Biochemist: The target is a DNA-binding response regulator of the OmpR family, from Sphingobacteriaceae: MKRILVIEDDQDIADIVEYALTEKYMVQTQTDNNLILNSIENFTPDLIMLDNQLGQKNAPEIIKQIKSVDAYKNIPFVLFSGHHDIKRIAIEIDADAYLAKPFSLVDLYSCIDLVLTDCA

The starting nanobody, numbered sequentially, is: QVQLQESGGGTVQPGGSLKLSCSAAPETFSSFYIVGWFRQAPGQEREFVAGIDLDDGDTYYADSVKGRFTISRDNAMNAVYLQMNSVKAEDTAVYYCAAIKKEDYLYGFRGYRYWGQGTQVTVSS

Backbone model:
Amino acid sequence: MKRILVIEDDQDIADIVEYALTEKYMVQTQTDNNLILNSIENFTPDLIMLDNQLGQKNAPEIIKQIKSVDAYKNIPFVLFSGHHDIKRIAIEIDADAYLAKPFSLVDLYSCIDLVLTDCA
Amino acid sequence: QVQLQESGGGTVQPGGSLKLSCSAAPETFSSFYIVGWFRQAPGQEREFVAGIDLDDGDTYYADSVKGRFTISRDNAMNAVYLQMNSVKAEDTAVYYCAAIKKEDYLYGFRGYRYWGQGTQVTVSS
Repeated sequence: MKRILVIEDDQDIADIVEYALTEKYMVQTQTDNNLILNSIENFTPDLIMLDNQLGQKNAPEIIKQIKSVDAYKNIPFVLFSGHHDIKRIAIEIDADAYLAKPFSLVDLYSCIDLVLTDCA
Repeated sequence: QVQLQESGGGTVQPGGSLKLSCSAAPETFSSFYIVGWFRQAPGQEREFVAGIDLDDGDTYYADSVKGRFTISRDNAMNAVYLQMNSVKAEDTAVYYCAAIKKEDYLYGFRGYRYWGQGTQVTVSS
């Protein structure tokens, strides 16, 4: 069973995404930006879902931090973001997929399945 | 099966200029929404350099290259260029062209799915 780490500082959104995904995947959420690397080490995810806005940090900073660790640099990412951010982020960052908020459950599962298949 | 191909790499002295080119086949760049240039130096993570939105022509640059590099598009030649001016030793890297197709953009299902093989740029005296 594939392991999905969801990095999202809004607990309500994190809970909704976790609930939606646990039918098919093992899921862990992380809402504290300071504990992201600890969560990756302990959970060993196959894919990371990352909200673009995480308190004072943004997705490029967090991705840079994760990719600085050789063991983690090949973990695929799905970025989920609000409408205004996704264009700039798509241009500047090499995420494996982007999911614009608001998104349907069908789009969520299709996106994750595509990334896990393409990156396997 | 879109293939991206970079050209124009080589050795250049500090302060000099070099122009990189990216072409696409069999499709033209009209099938793409975003083209970006990335670079990777030995032992470093691949990093964004410059990007262009092919619908509105807006351009985007990493802070480290602003004012020195220019990304542009030539529809007649079906090419995207990276003009590198005032080059520095830290610009030494393999440069990659990458693209996002229009069909992959609109609801965030795919990132850069098309990558070239890379072209080496070496800045040395």

Structural biologist: However plausible, the structures and binding effects here are computed, not measured.

Biochemist: In CDR2, Asp53 forms a salt bridge with target Lys87, which Asp56 grazes. Is D53R+D56I tolerated without loss of affinity?

Structural biologist: No, predicted affinity drops sharply, and no reliable pose emerges. Removing two acids and adding a positive charge near that lysine is probably unfavorable.

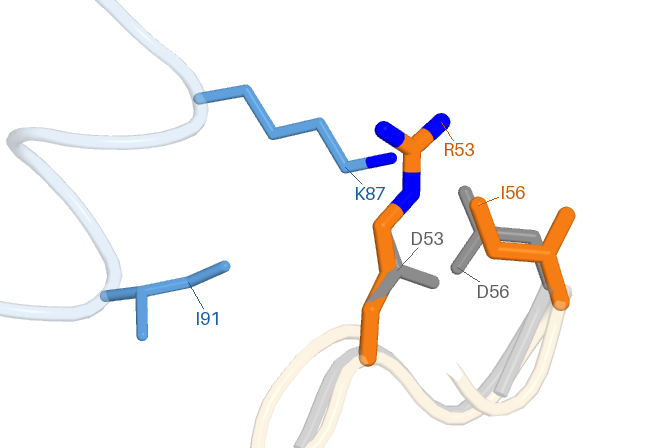
D53R+D56I beside target Lys87 and Ile91, with old side chains gray, new ones orange and target residues blue. Dashes in these pictures mark polar contacts in a single prediction; the text goes by what most predictions agree on, which may be fewer bonds.

Biochemist: In CDR3, Arg110 pairs with target Asp118, while Tyr112 packs against target Ile91 and hydrogen-bonds to its backbone. Does R110K+Y112F lose affinity?

Structural biologist: No, modelled affinity is preserved, so the reference stays. Lysine keeps the salt bridge and phenylalanine the packing, suggesting the hydroxyl is dispensable.

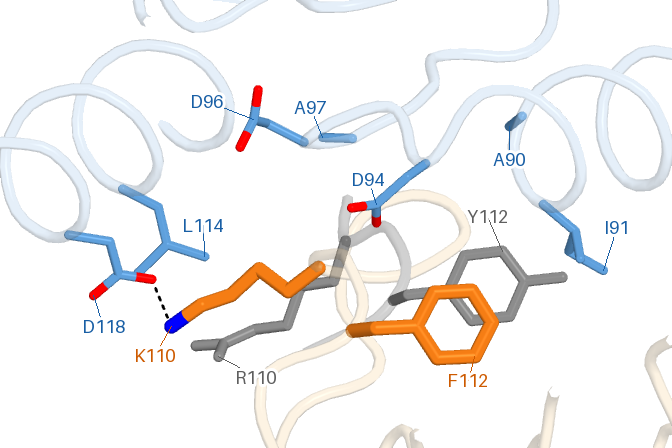
R110K+Y112F with target Ile91, Asp94 and Asp118.

Biochemist: CDR1's Ile34 rests on target Ile91, and CDR3's Phe109 brushes target Asp96, Ala97 and Tyr98. Which way, if any, would I34F+F109M move binding?

Structural biologist: Downward in the prediction, with no dependable pose. A ring at 34 may crowd Ile91, though either mutation could be responsible.

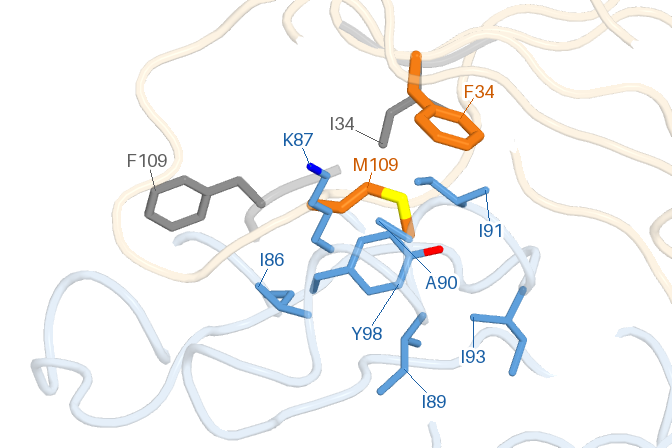
I34F+F109M near target Ile91 and Tyr98.

Biochemist: In CDR3, Tyr105 skims target Lys87, and Tyr107 skims target Tyr98 and Leu99. Is Y105K+Y107H tolerated?

Structural biologist: Yes, with computed affinity about unchanged. Lys105 finds no lasting partner and His107 touches only lightly, so both seem peripheral in this pose.

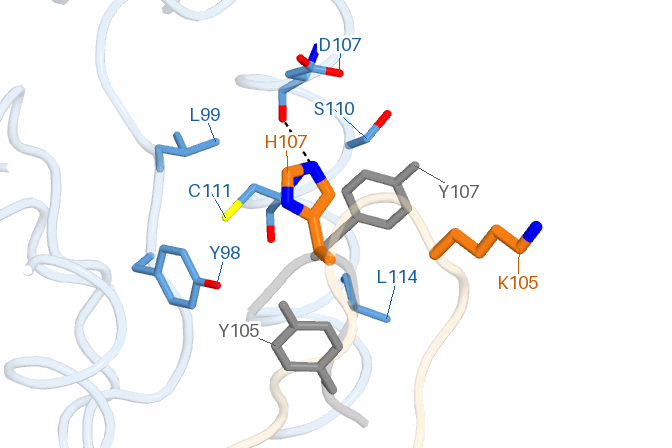
Y105K+Y107H near target Tyr98, Leu99 and Leu114.

Biochemist: CDR3's Leu106 has no stable contact, and Arg113 grazes target Asp96 and Asp118. Does L106P+R113K lose affinity?

Structural biologist: No, it gains predicted affinity and becomes the reference. Pro106 just reaches target Asp107, and Lys113 grazes Asp118. Such faint contacts explain little; proline may stiffen the loop.

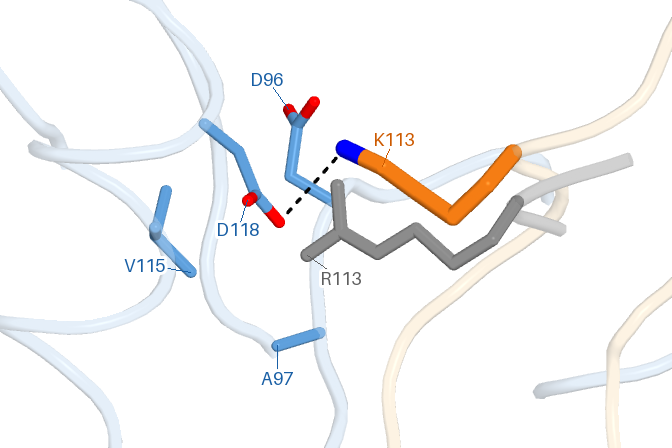
R113K with target Asp96 and Asp118.

Biochemist: Binder Asp56 now forms a salt bridge with target Lys87, which CDR1's Tyr33 brushes. Where would Y33F+D56Y move binding?

Structural biologist: Far downward, with no credible pose predicted. Losing both a charge and a hydroxyl probably leaves that lysine short of polar partners.

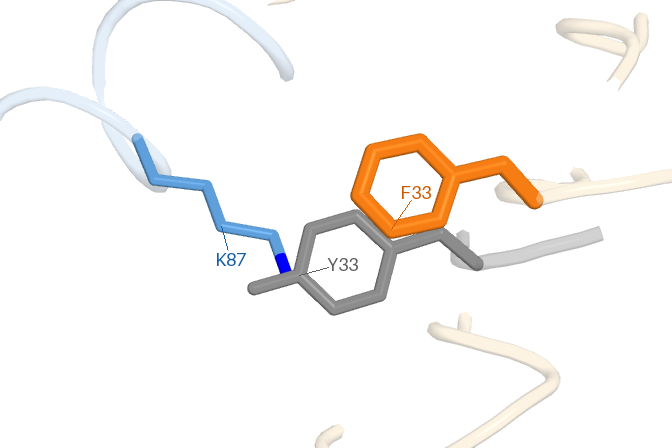
Y33F beside target Lys87.

Biochemist: CDR2's Tyr60 lies against target Arg88 and Ile91. Is changing it along with Tyr33, as Y33E+Y60Q, tolerated?

Structural biologist: No, much of the predicted affinity goes, along with any clear pose. An extra acid apparently cannot make up for two lost rings.

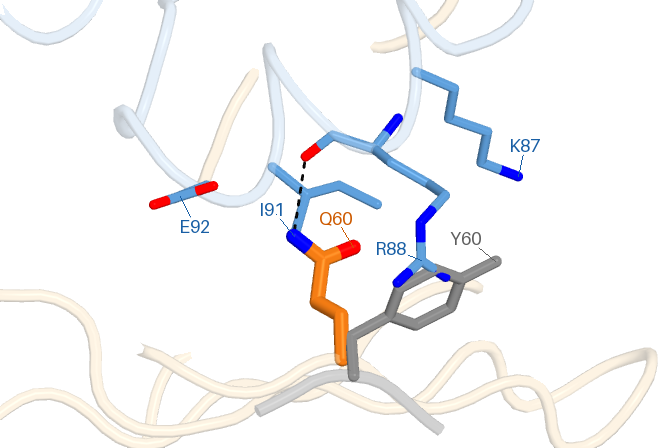
Y60Q with target Arg88, Ile91 and Glu92.

Biochemist: CDR2's Gly51 grazes target Ile91, and Tyr107 now packs against target Asp107, Ser110, Cys111 and Leu114. Does G51L+Y107K lose affinity?

Structural biologist: Yes, heavily, in a prediction that yields no settled pose. Leucine may not fit glycine's space, and lysine may pack less well than a ring.

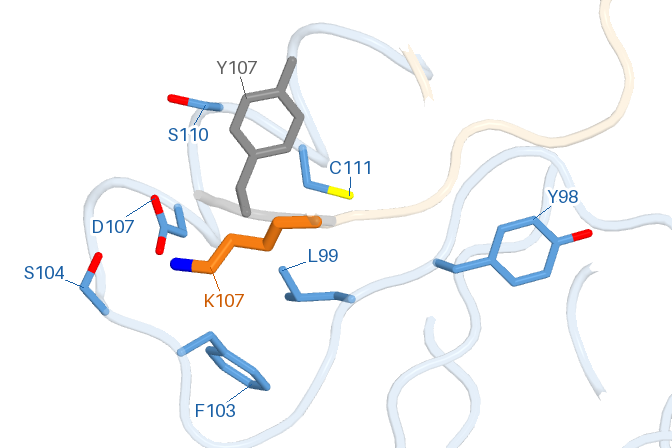
Y107K near target Asp107, Ser110 and Cys111.

Biochemist: Which way would Y33V+Y107K move binding, altering that same CDR3 contact and the light touch on target Lys87?

Structural biologist: Probably downward, though the prediction is uncertain. Val33 loses contact, and Lys107 only skims target Tyr98, Leu99 and Ala100. A pose survives, hinting that G51L contributed to the previous collapse.

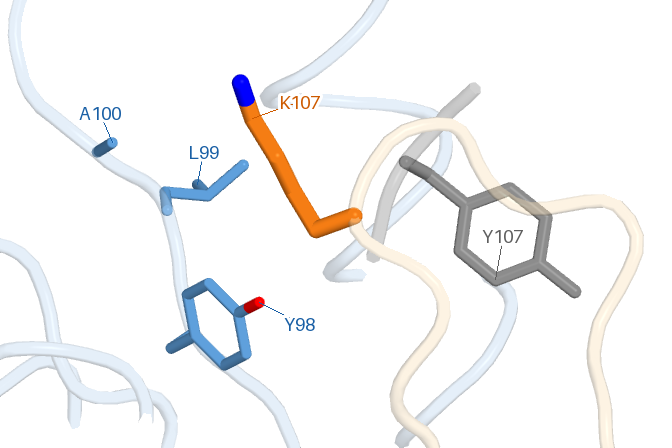
Y107K with target Tyr98, Leu99 and Ala100.

Biochemist: Binder Asp53 still pairs with target Lys87, and Pro106 grazes target Asp107. Is D53Y+P106R tolerated?

Structural biologist: No, computed affinity falls steeply and the pose is unresolved. Again, losing the Asp53 salt bridge is a likely contributor.

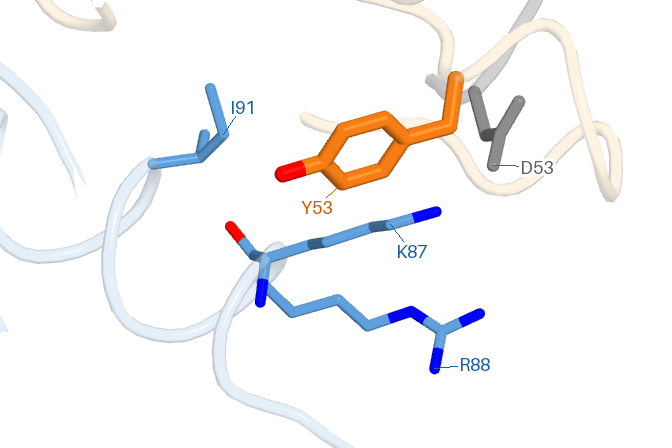
D53Y near target Lys87 and Arg88.

Biochemist: Binder Tyr60 and Tyr112 both cover target Ile91, with Tyr112 also against target Asp94. Does Y60L+Y112K lose affinity?

Structural biologist: Yes, a large predicted loss, without a trustworthy pose. The hydrophobic Ile91 plausibly needs its aromatic cover.

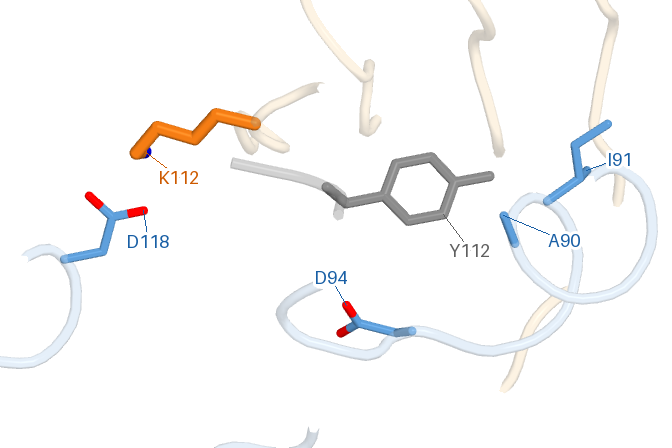
Y112K near target Ile91 and Asp94.

Biochemist: CDR2's Gly57 has no stable contact, while Arg110 lies on target Leu114 and pairs with Asp118. Where would G57D+R110I move binding?

Structural biologist: Upward in the model, making this the reference. The pose shifts: Ile110 nestles against target Ala90, Ile91 and Asp96 through Tyr98, forming a backbone hydrogen bond with Asp96. Framework Glu45 gains a salt bridge to target Lys73. Asp57 finds no partner, so the new seating may explain the gain, though neither mutation is isolated.

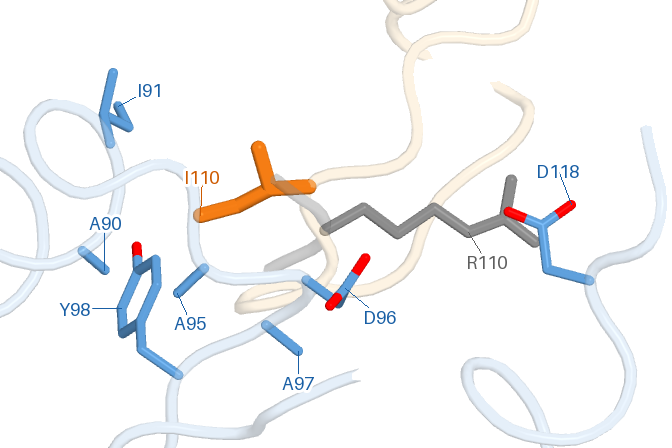
R110I with target Ala90, Ile91, Asp96 and Tyr98.

Biochemist: Binder Pro106 now brushes target Leu114, and Gly108 makes a backbone hydrogen bond with target Tyr98. Is P106L+G108L tolerated?

Structural biologist: No, predicted affinity is lost. Leu106 makes no steady contact, and Leu108 packs against target Leu99 and Cys111. The pose shifts, breaking the Tyr98 bond and the Glu45 salt bridge, which probably outweighs the added packing.

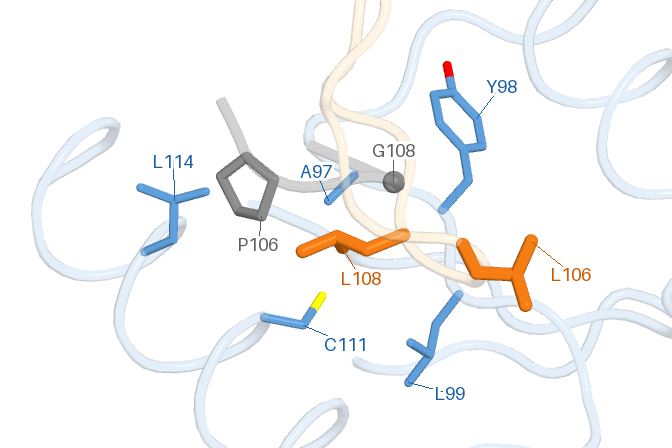
P106L+G108L near target Tyr98, Leu99 and Cys111.

Biochemist: Binder Tyr33 now hydrogen-bonds to target Lys87, and Tyr60 spans target Arg88, Ile91 and Glu92. Does Y33S+Y60I lose affinity?

Structural biologist: Yes, modelled affinity declines. Ile60 keeps the same neighbors, but Ser33 seems too short to reach Lys87. Binder Tyr61 also loses its backbone bond to Glu92, which binder Asp63 approaches with like charge.

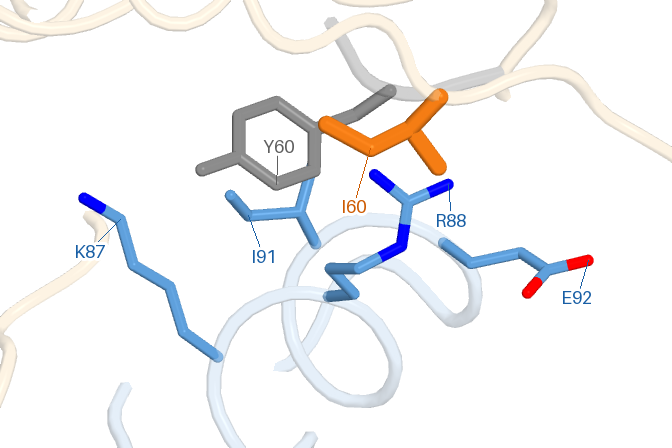
Y60I with target Arg88, Ile91 and Glu92.

Biochemist: Binder Gly108 and Ile110 hold target Tyr98 and Asp96 through their backbones, with Ile110 also packing. Which way would G108S+I110N move binding?

Structural biologist: Neither; predicted binding stays put, as does the reference. Both backbone bonds persist, Ser108 leans on Tyr98, and Asn110 trades packing for a hydrogen bond to target Ala95's backbone. The backbone pairing seems to matter more than isoleucine itself.

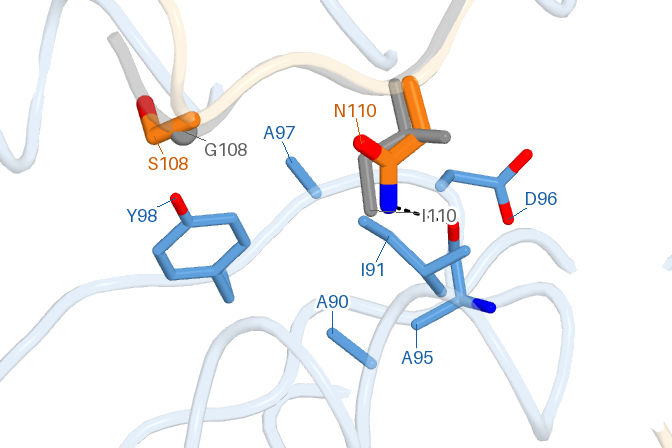
G108S+I110N with target Ala95, Asp96 and Tyr98.

Biochemist: Beside Gly108, binder Phe109 now rests on target Leu114, Val115 and Asp118. Is G108R+F109Y tolerated?

Structural biologist: No, computed affinity falls. Yet Arg108 keeps the Tyr98 bond, and Tyr109 keeps its packing while adding a hydrogen bond to Asp118. The contacts don't explain this loss.

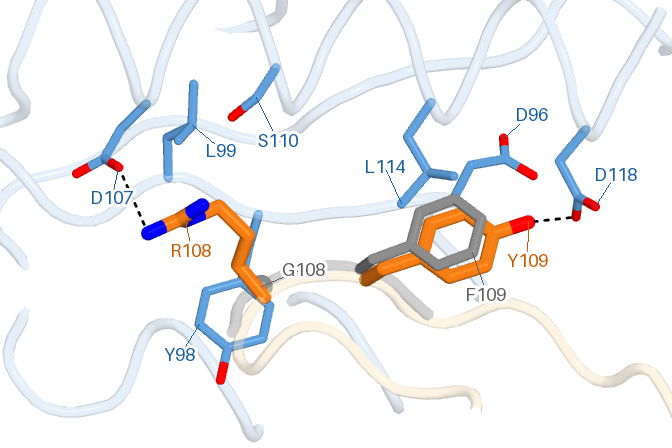
G108R+F109Y with target Tyr98, Leu114 and Asp118.

Biochemist: Back at the tyrosines facing target Lys87 through Glu92, does Y33W+Y60W lose affinity?

Structural biologist: Yes, severely, with no convincing pose predicted. Aromaticity alone seems insufficient; the larger rings may not fit.

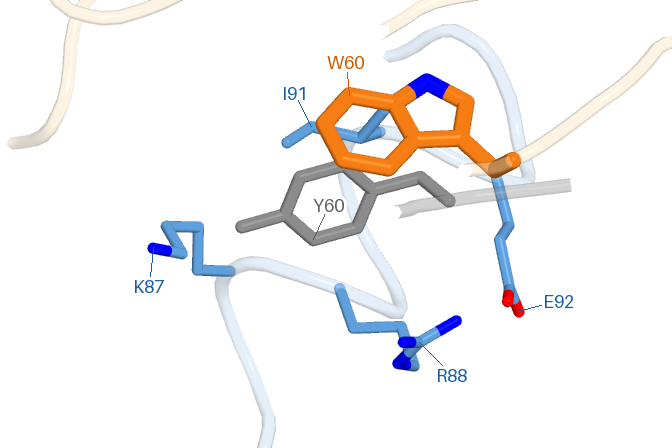
Y60W near target Arg88, Ile91 and Glu92.

Biochemist: Where would G108N+F109N move binding, changing the residues against target Tyr98, Leu114 and Val115?

Structural biologist: Steeply downward, by prediction. Asn108 keeps the backbone bond and Asn109 hydrogen-bonds to target Asp118, but the packing on Leu114 and Val115 vanishes, as does the Glu45 salt bridge. Polar bonds probably cannot replace that hydrophobic cover.

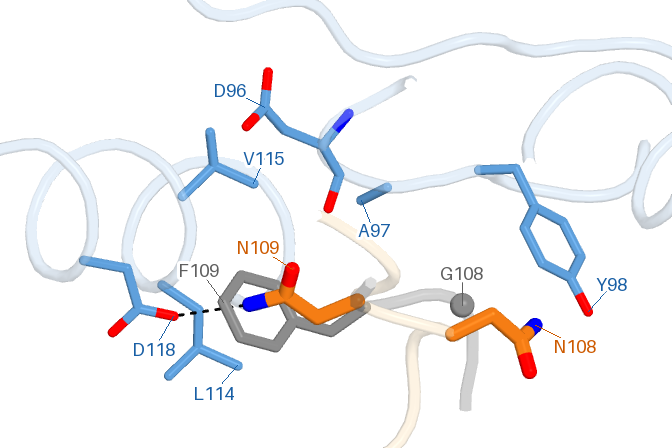
G108N+F109N with target Tyr98, Leu114, Val115 and Asp118.

Biochemist: Which design is best overall?

Structural biologist: The one carrying G57D+L106P+R110I+R113K, predicted to bind far better than the start, with moderate confidence in its interface: QVQLQESGGGTVQPGGSLKLSCSAAPETFSSFYIVGWFRQAPGQEREFVAGIDLDDDDTYYADSVKGRFTISRDNAMNAVYLQMNSVKAEDTAVYYCAAIKKEDYPYGFIGYKYWGQGTQVTVSS

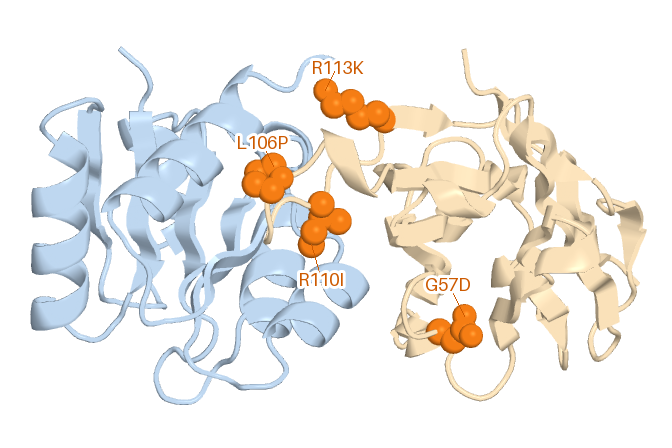
The final complex, target pale blue and binder pale orange, with changed side chains as orange spheres.

Biochemist: What does this target want from a binder?

Structural biologist: The predictions favor hydrophobic cover for target Ile91, supplied by binder Ile34, Phe48, Tyr60 and Ile110, and polar partners for target Lys87, supplied by Asp53 and Tyr33. In CDR3, they favor backbone pairing of positions 108 and 110 with target Tyr98 and Asp96, using glycine with isoleucine or serine with asparagine, and Phe109 over target Leu114 and Val115. Binder Glu45, Lys66 and Lys113 add salt bridges to target Lys73, Glu92 and Asp118, respectively.

They disfavor removing the acids at binder positions 53 and 56, replacing Tyr33, Tyr60 or Phe109, and adding bulk at 34, 51 or 108. Since every step pairs two mutations, these single-position preferences remain inferences.